Nanobody edits against a MarR family EPS-associated transcriptional regulator

The site on this MarR family EPS-associated transcriptional regulator from Betaproteobacteria posed a mixed chemical problem. Nonpolar side chains lay among charged and polar ones across helices, strands and loops, so a binder had to cover greasy surface while leaving polar groups with either a partner or access to water. Every effect on binding described here came from a calculation on modelled structures, not from an experiment.

Target sequence: MHSAPHRPMTPKDEAHFKLLRILELEPDITQRELARRLGVSMGKANYLLNGLIEKGLVKASNFSRGDHKLNKLIYLLTPAGFTNRVQLTRCYLARKEAEYEALHIEIESLRQAQLEAESKGL

Starting nanobody: QVQLVESGGGLVQPGGSLRLSCAASGFDISDYIMNWYRQVPGQGLEWVTSILISGGTQYADSVKGRFTVSRDNPKSTVSLQMNSLKPEDTGVYYCMAFNRDPSGEDHWGQGTQVTVSS

Here is the predicted structure of the unmutated complex.
Amino acid sequence: MHSAPHRPMTPKDEAHFKLLRILELEPDITQRELARRLGVSMGKANYLLNGLIEKGLVKASNFSRGDHKLNKLIYLLTPAGFTNRVQLTRCYLARKEAEYEALHIEIESLRQAQLEAESKGL
Amino acid sequence: QVQLVESGGGLVQPGGSLRLSCAASGFDISDYIMNWYRQVPGQGLEWVTSILISGGTQYADSVKGRFTVSRDNPKSTVSLQMNSLKPEDTGVYYCMAFNRDPSGEDHWGQGTQVTVSS
């Protein structure tokens, strides 16, 4: 059966994609560093993170390092979170490909304008 | 008492191989997504690979094609075959049992050291 076409990525979807991707790769990232990478306040980062937890896409887990002096809460993708991240990856790629094509068209238009100017001796 | 114990770490030259093992006791791993994470001192924890309850596998881009995870539910073990090792693979490797219940407890091992150095 054919998959349904992906829907366009919204700015909220992009923030969710970036958050899931960061947590997938660095589950023990601090909320301060998460906020910095997302370009948002720490309060907004916390809000976004808690929203993903409420949706069952992310789960908090207690991690104890071998030295046992540093117990900390880390954030792991659930199976639903991985599925959502994969879907968002398709949307993100599609948007970036569209942006690349639009830029390519613009560059070719400018090249044609330059060639026309050269043929007229301008 | 729930316990995960990693073994098989050691010192190996670049290009070498190691096989890590994770032995579980006190719970049934067949109900868990089993995972490997690693950590270099002074850096964050890095996800390496997962093996789903269905047996499906997922790998970080940095290890795809070089590492293979497997599970043996009857023996309560998870294995990580690491081939073509690189210095950047150096770290403490942790086995982790991920509980699908969001409120359920995950279980972490104490880690085994892998050092890749010439």

Residues were numbered sequentially along each chain, not by an antibody scheme. At the start, the binder's CDR3 gathered around target Lys59, and its CDR1 residue Ile33 rested on target Pro79. Framework residues, including Tyr37, Leu45 and Trp108, covered target Pro27, Asp28, Phe63, Ile74 and Leu76. Each mutant was made from and compared with the best design so far, called the current lead.

The CDR3 mutant D106Y came out behind in the prediction. Binder Asp106 had formed a salt bridge with target Lys59 and a hydrogen bond with target Ser61. With the bulky, neutral tyrosine, the complex could not be modelled reliably, possibly because the charge pairing was gone.

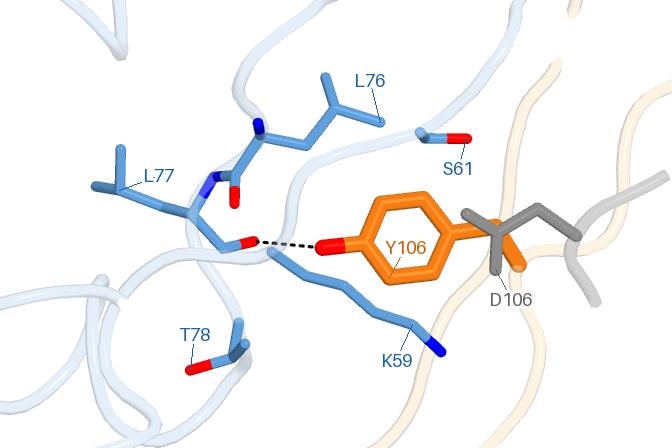
D106Y near target Lys59, Ser61 and Leu76, with the old side chain in gray, the new one in orange and target residues in blue. Each close-up shows one of several predicted models, with close polar atoms joined by dashes; the description keeps to bonds found in a majority of the models.

F98I, also in CDR3, was predicted to be damaging. The binder's phenylalanine had lain against target Lys59, Leu76 and Thr78. The isoleucine mutant had no dependable placement on the target, so its contacts could not be compared.

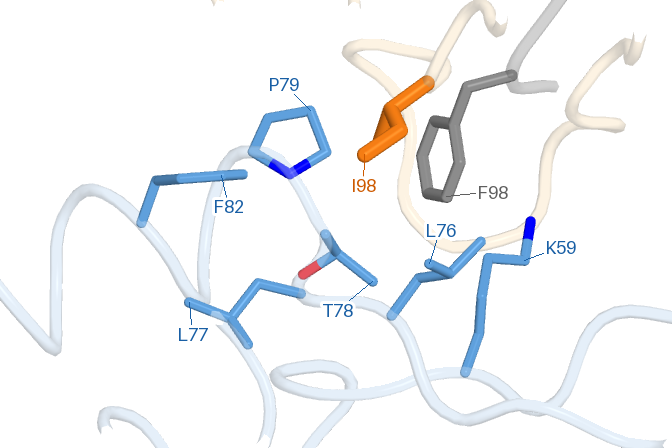
F98I with target Lys59, Leu76, Thr78 and Pro79.

Computed binding went down with D106K. The edit put a positive charge where the aspartate had paired with target Lys59, and no trustworthy pose emerged. Loss of the salt bridge was a likely cause, perhaps compounded by repulsion.

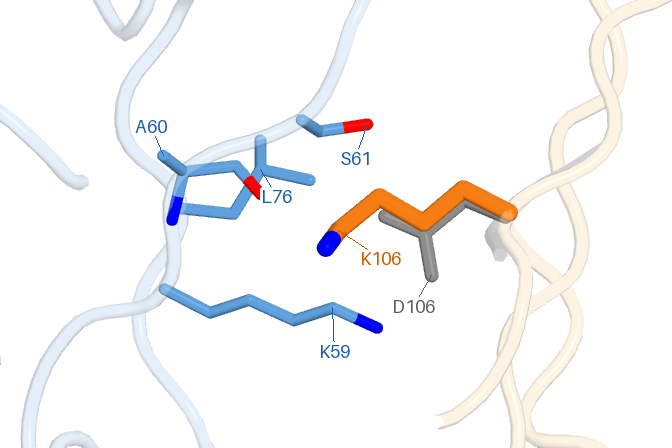
D106K laid onto the earlier design's pose, beside target Lys59 and Ser61.

F98V was predicted to be tolerated, and the starting design remained the current lead. Valine only grazed target Leu76 through Pro79, and hydrogen bonds from binder Asn99, Asp101 and Asp106 to target Lys59 or Ser61 were lost. However, binder Ile33 reached target Phe82, while binder Trp47 gained packing and a backbone hydrogen bond with target Leu25. These gains may have offset the losses, though why isoleucine had fared worse was unclear.

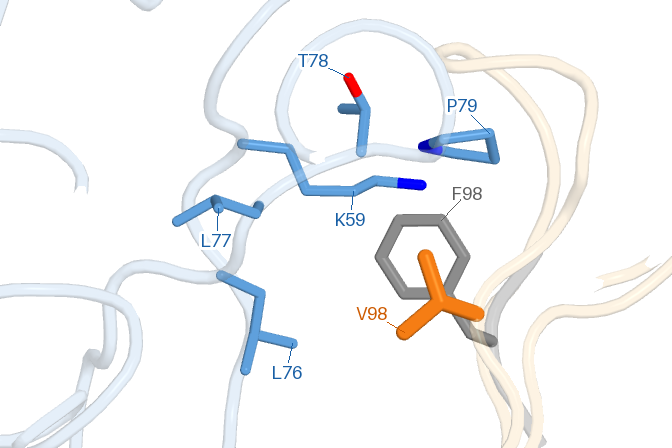
F98V with target Lys59 and Leu76 through Pro79.

The D106Q mutant underperformed in silico and yielded no reliable complex. Glutamine could offer hydrogen bonds but no negative charge for target Lys59, which suggested that polarity alone was not enough to replace the aspartate.

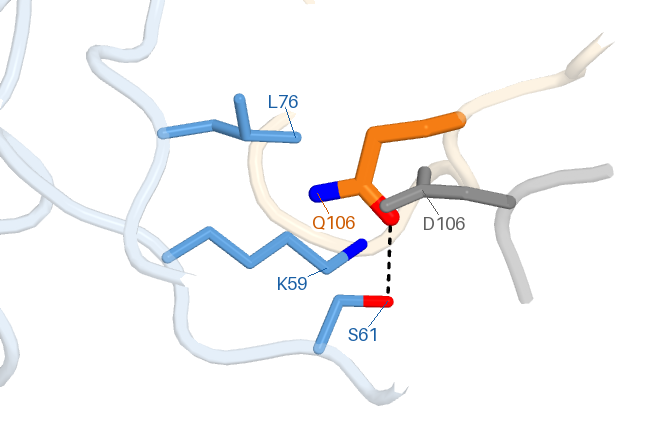
D106Q beside target Lys59, Ser61 and Leu76.

L52F, in CDR2, came out ahead in the prediction and became the current lead. Leucine had made no consistent contact, whereas phenylalanine brushed target Phe82. Binder Trp47 also gained packing and a backbone hydrogen bond with target Leu25, and binder Met96 settled on target Leu76. The benefit may therefore have come from a closer overall fit as much as from the ring itself.

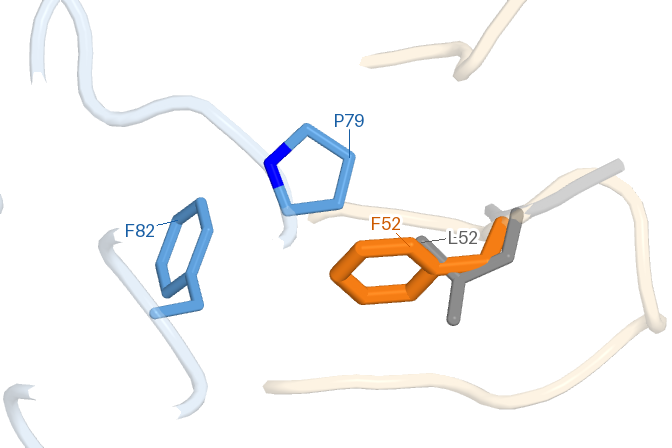
L52F with target Pro79 and Phe82.

Adding E105Y to this lead lowered computed binding. Neither glutamate nor tyrosine at this CDR3 position held a steady contact with the target, so the contacts did not explain the drop.

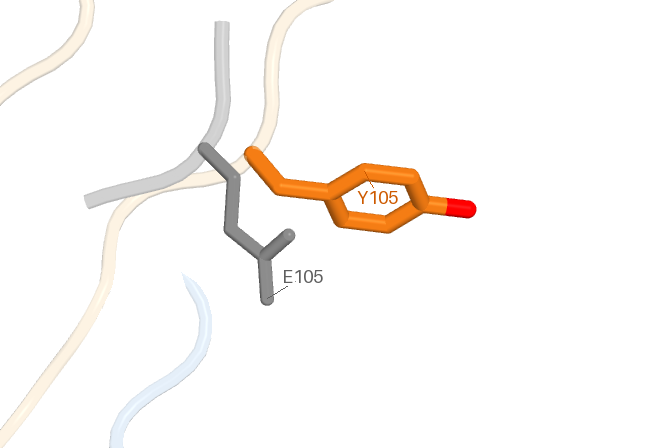
E105Y, with no target residue close enough to be drawn.

The G104A mutant was expected to be a weaker binder. Alanine kept the backbone hydrogen bond that glycine had made to target Lys59, leaving no visible cause at the interface.

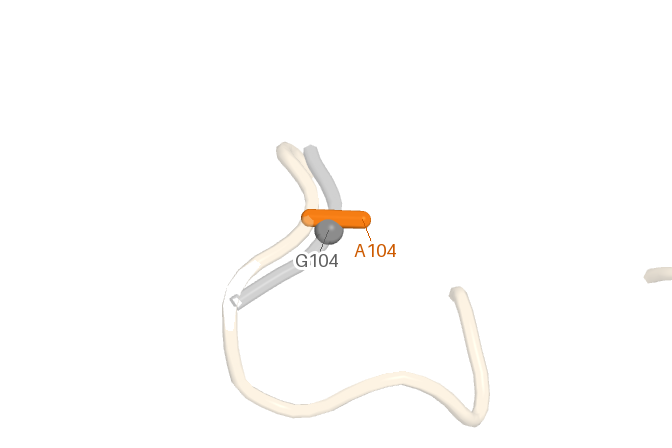
G104A, with no target residue near enough to appear.

P102A underperformed the current lead in silico. Both proline and alanine only skimmed target Lys59. Elsewhere, binder Phe52 gained packing on target Pro79, while binder Trp47 lost its packing on target Leu25. Proline's restricted backbone may have helped hold CDR3 in a shape that suited the wider interface.

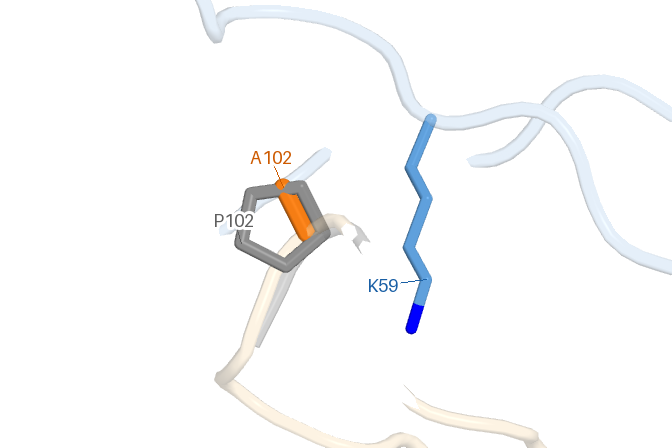
P102A beside target Lys59.

With Q58L in CDR2, computed binding went up, and the edit was carried forward alongside L52F. Both glutamine and leucine lay against target Phe82. The partner was unchanged, but a hydrocarbon side chain probably suited that aromatic ring better than an amide, which is costly to take out of water.

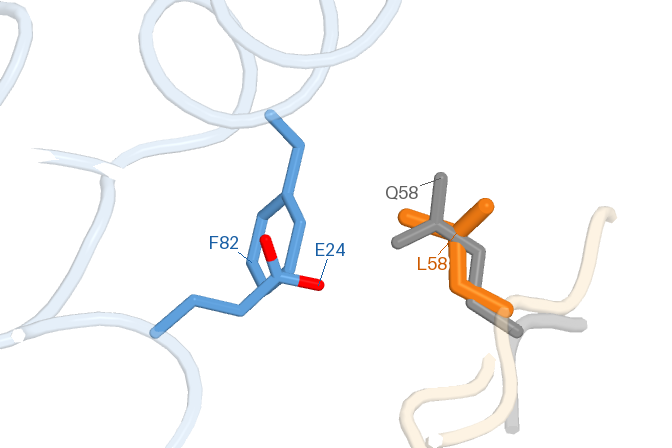
Q58L with target Glu24 and Phe82.

S50L, in the same loop, came out behind in the prediction. Serine had made only glancing contact with target Phe82, and leucine packed against it. More contact was thus no guarantee of a gain; the larger side chain may have crowded its neighbours.

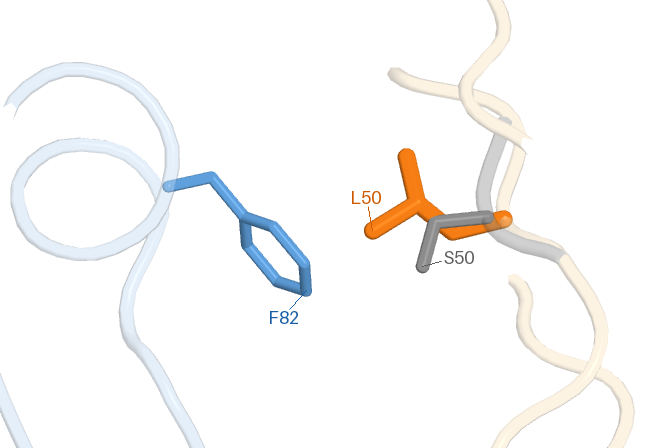
S50L beside target Phe82.

D101P was predicted to be severely damaging. Proline pressed on target Lys59, which the aspartate had touched only lightly in the current lead. Binder Trp47 lost both its packing and its backbone hydrogen bond with target Leu25, and target Arg65 traded a hydrogen bond with binder Tyr94 for one with binder Gln39. These scattered changes suggested that constraining CDR3 here shifted how the nanobody sat.

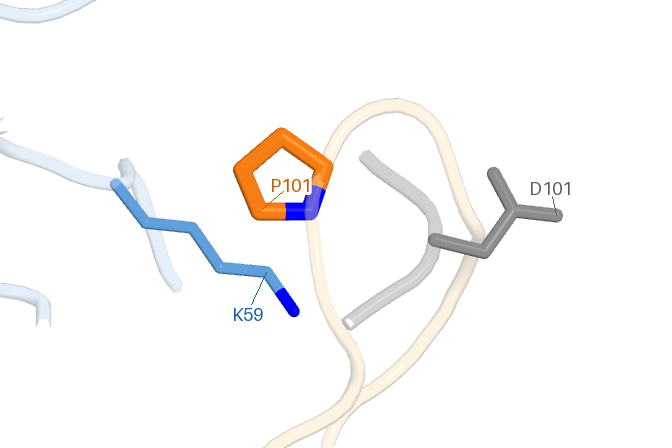
D101P beside target Lys59, with the old binder laid onto the new pose.

Computed binding fell sharply with S50P. The serine had sat at the edge of target Phe82, but the mutant could not be placed with confidence. Proline, lacking a backbone amide hydrogen, may have disturbed the strand leading into CDR2.

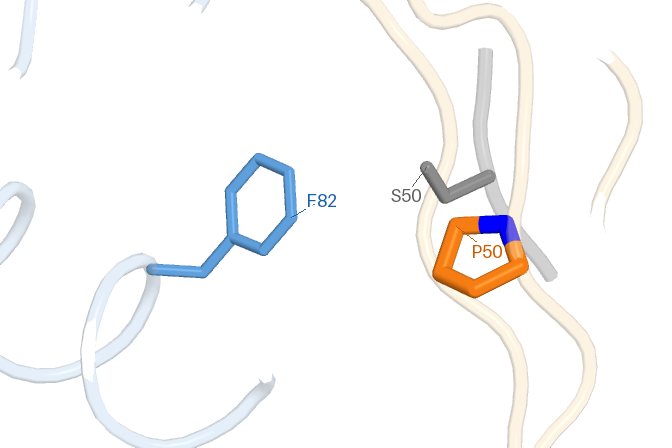
S50P with target Phe82.

The P102Y mutant was expected to be a far weaker binder. Proline had made little contact with target Lys59, yet replacing it with tyrosine left no credible pose. As with alanine, this pointed to a role in loop shape, with bulk a possible further penalty.

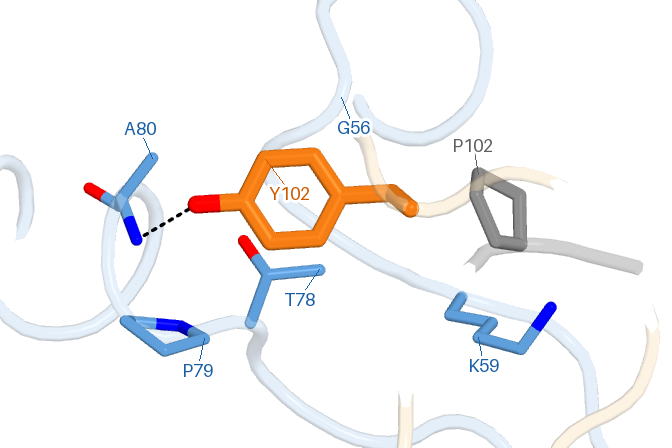
P102Y with target Gly56, Lys59, Thr78 and Pro79.

G104N came out behind the current lead in the prediction. The backbone hydrogen bond to target Lys59 survived the change to asparagine, so the contacts offered no explanation.

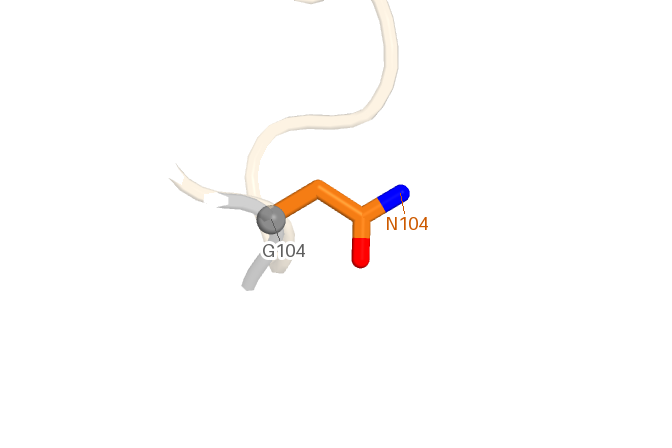
G104N, with no target residue within drawing distance.

I33L, in CDR1, was predicted to be advantageous and joined L52F+Q58L in the current lead. Isoleucine had rested on target Pro79, whereas leucine reached both Pro79 and Phe82. Binder Leu58 also gained contact with target Val86. Moving the side chain's branch point outward, with no change in size, apparently improved the fit to this nonpolar helix face.

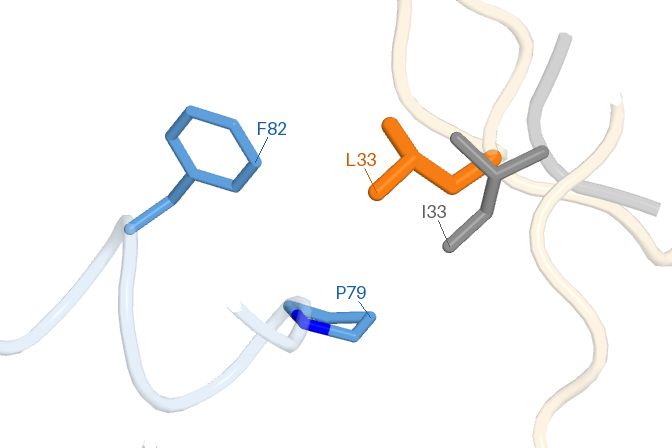
I33L with target Pro79 and Phe82.

G56S left computed binding about the same and was not kept. Neither glycine nor serine at this CDR2 position engaged the target consistently, in keeping with the neutral result.

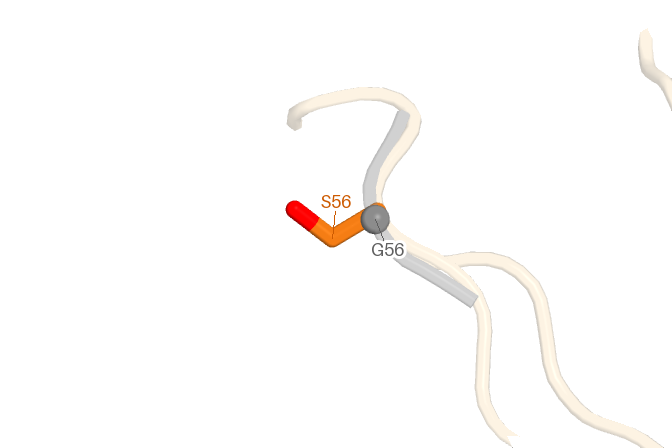
G56S, with no target residue close enough to be shown.

G104A, now made on the L52F+Q58L+I33L lead, was predicted to be tolerated but was not carried forward. The backbone hydrogen bond to target Lys59 again persisted. The contacts did not reveal why the same edit had been unfavorable on an earlier lead.

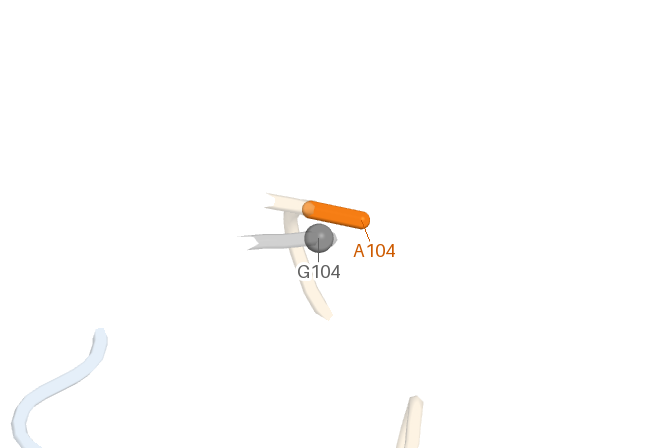
G104A, with no target residue in drawing range.

The best design overall was I33L+L52F+Q58L. It was expected to be a far stronger binder than the starting nanobody, and its interface was modelled with confidence.

Final nanobody: QVQLVESGGGLVQPGGSLRLSCAASGFDISDYLMNWYRQVPGQGLEWVTSIFISGGTLYADSVKGRFTVSRDNPKSTVSLQMNSLKPEDTGVYYCMAFNRDPSGEDHWGQGTQVTVSS

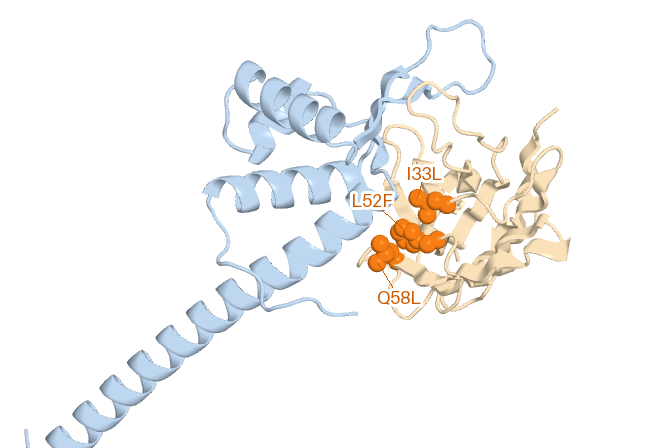
The whole final complex, with the target in pale blue, the binder in pale orange and the side chains that differ from the start as orange spheres.

Taken together, the predictions favored well-fitted nonpolar side chains over the target helix bearing Pro79, Phe82 and Val86: leucine at binder positions 33 and 58, and phenylalanine at 52, all meeting at target Phe82. Around target Lys59 they favored the original polar arrangement, with binder Asp106 supplying a negative charge and a hydrogen bond to target Ser61, and binder Asn99, Asp101 and Gly104 supplying backbone hydrogen bonds. Binder Phe98 packed between these regions, where valine was tolerated but isoleucine was not. Binder Tyr37, Leu45, Trp47, Tyr94, Met96 and Trp108 completed the modelled interface with aromatic or aliphatic side chains, although none was edited.

The predictions argued against replacing binder Asp106 with a neutral or positive residue, removing Pro102, or putting proline at position 50 or 101. They also favored the small serine over leucine at binder position 50 and glutamate over tyrosine at 105, while nothing tried at 104 improved on glycine.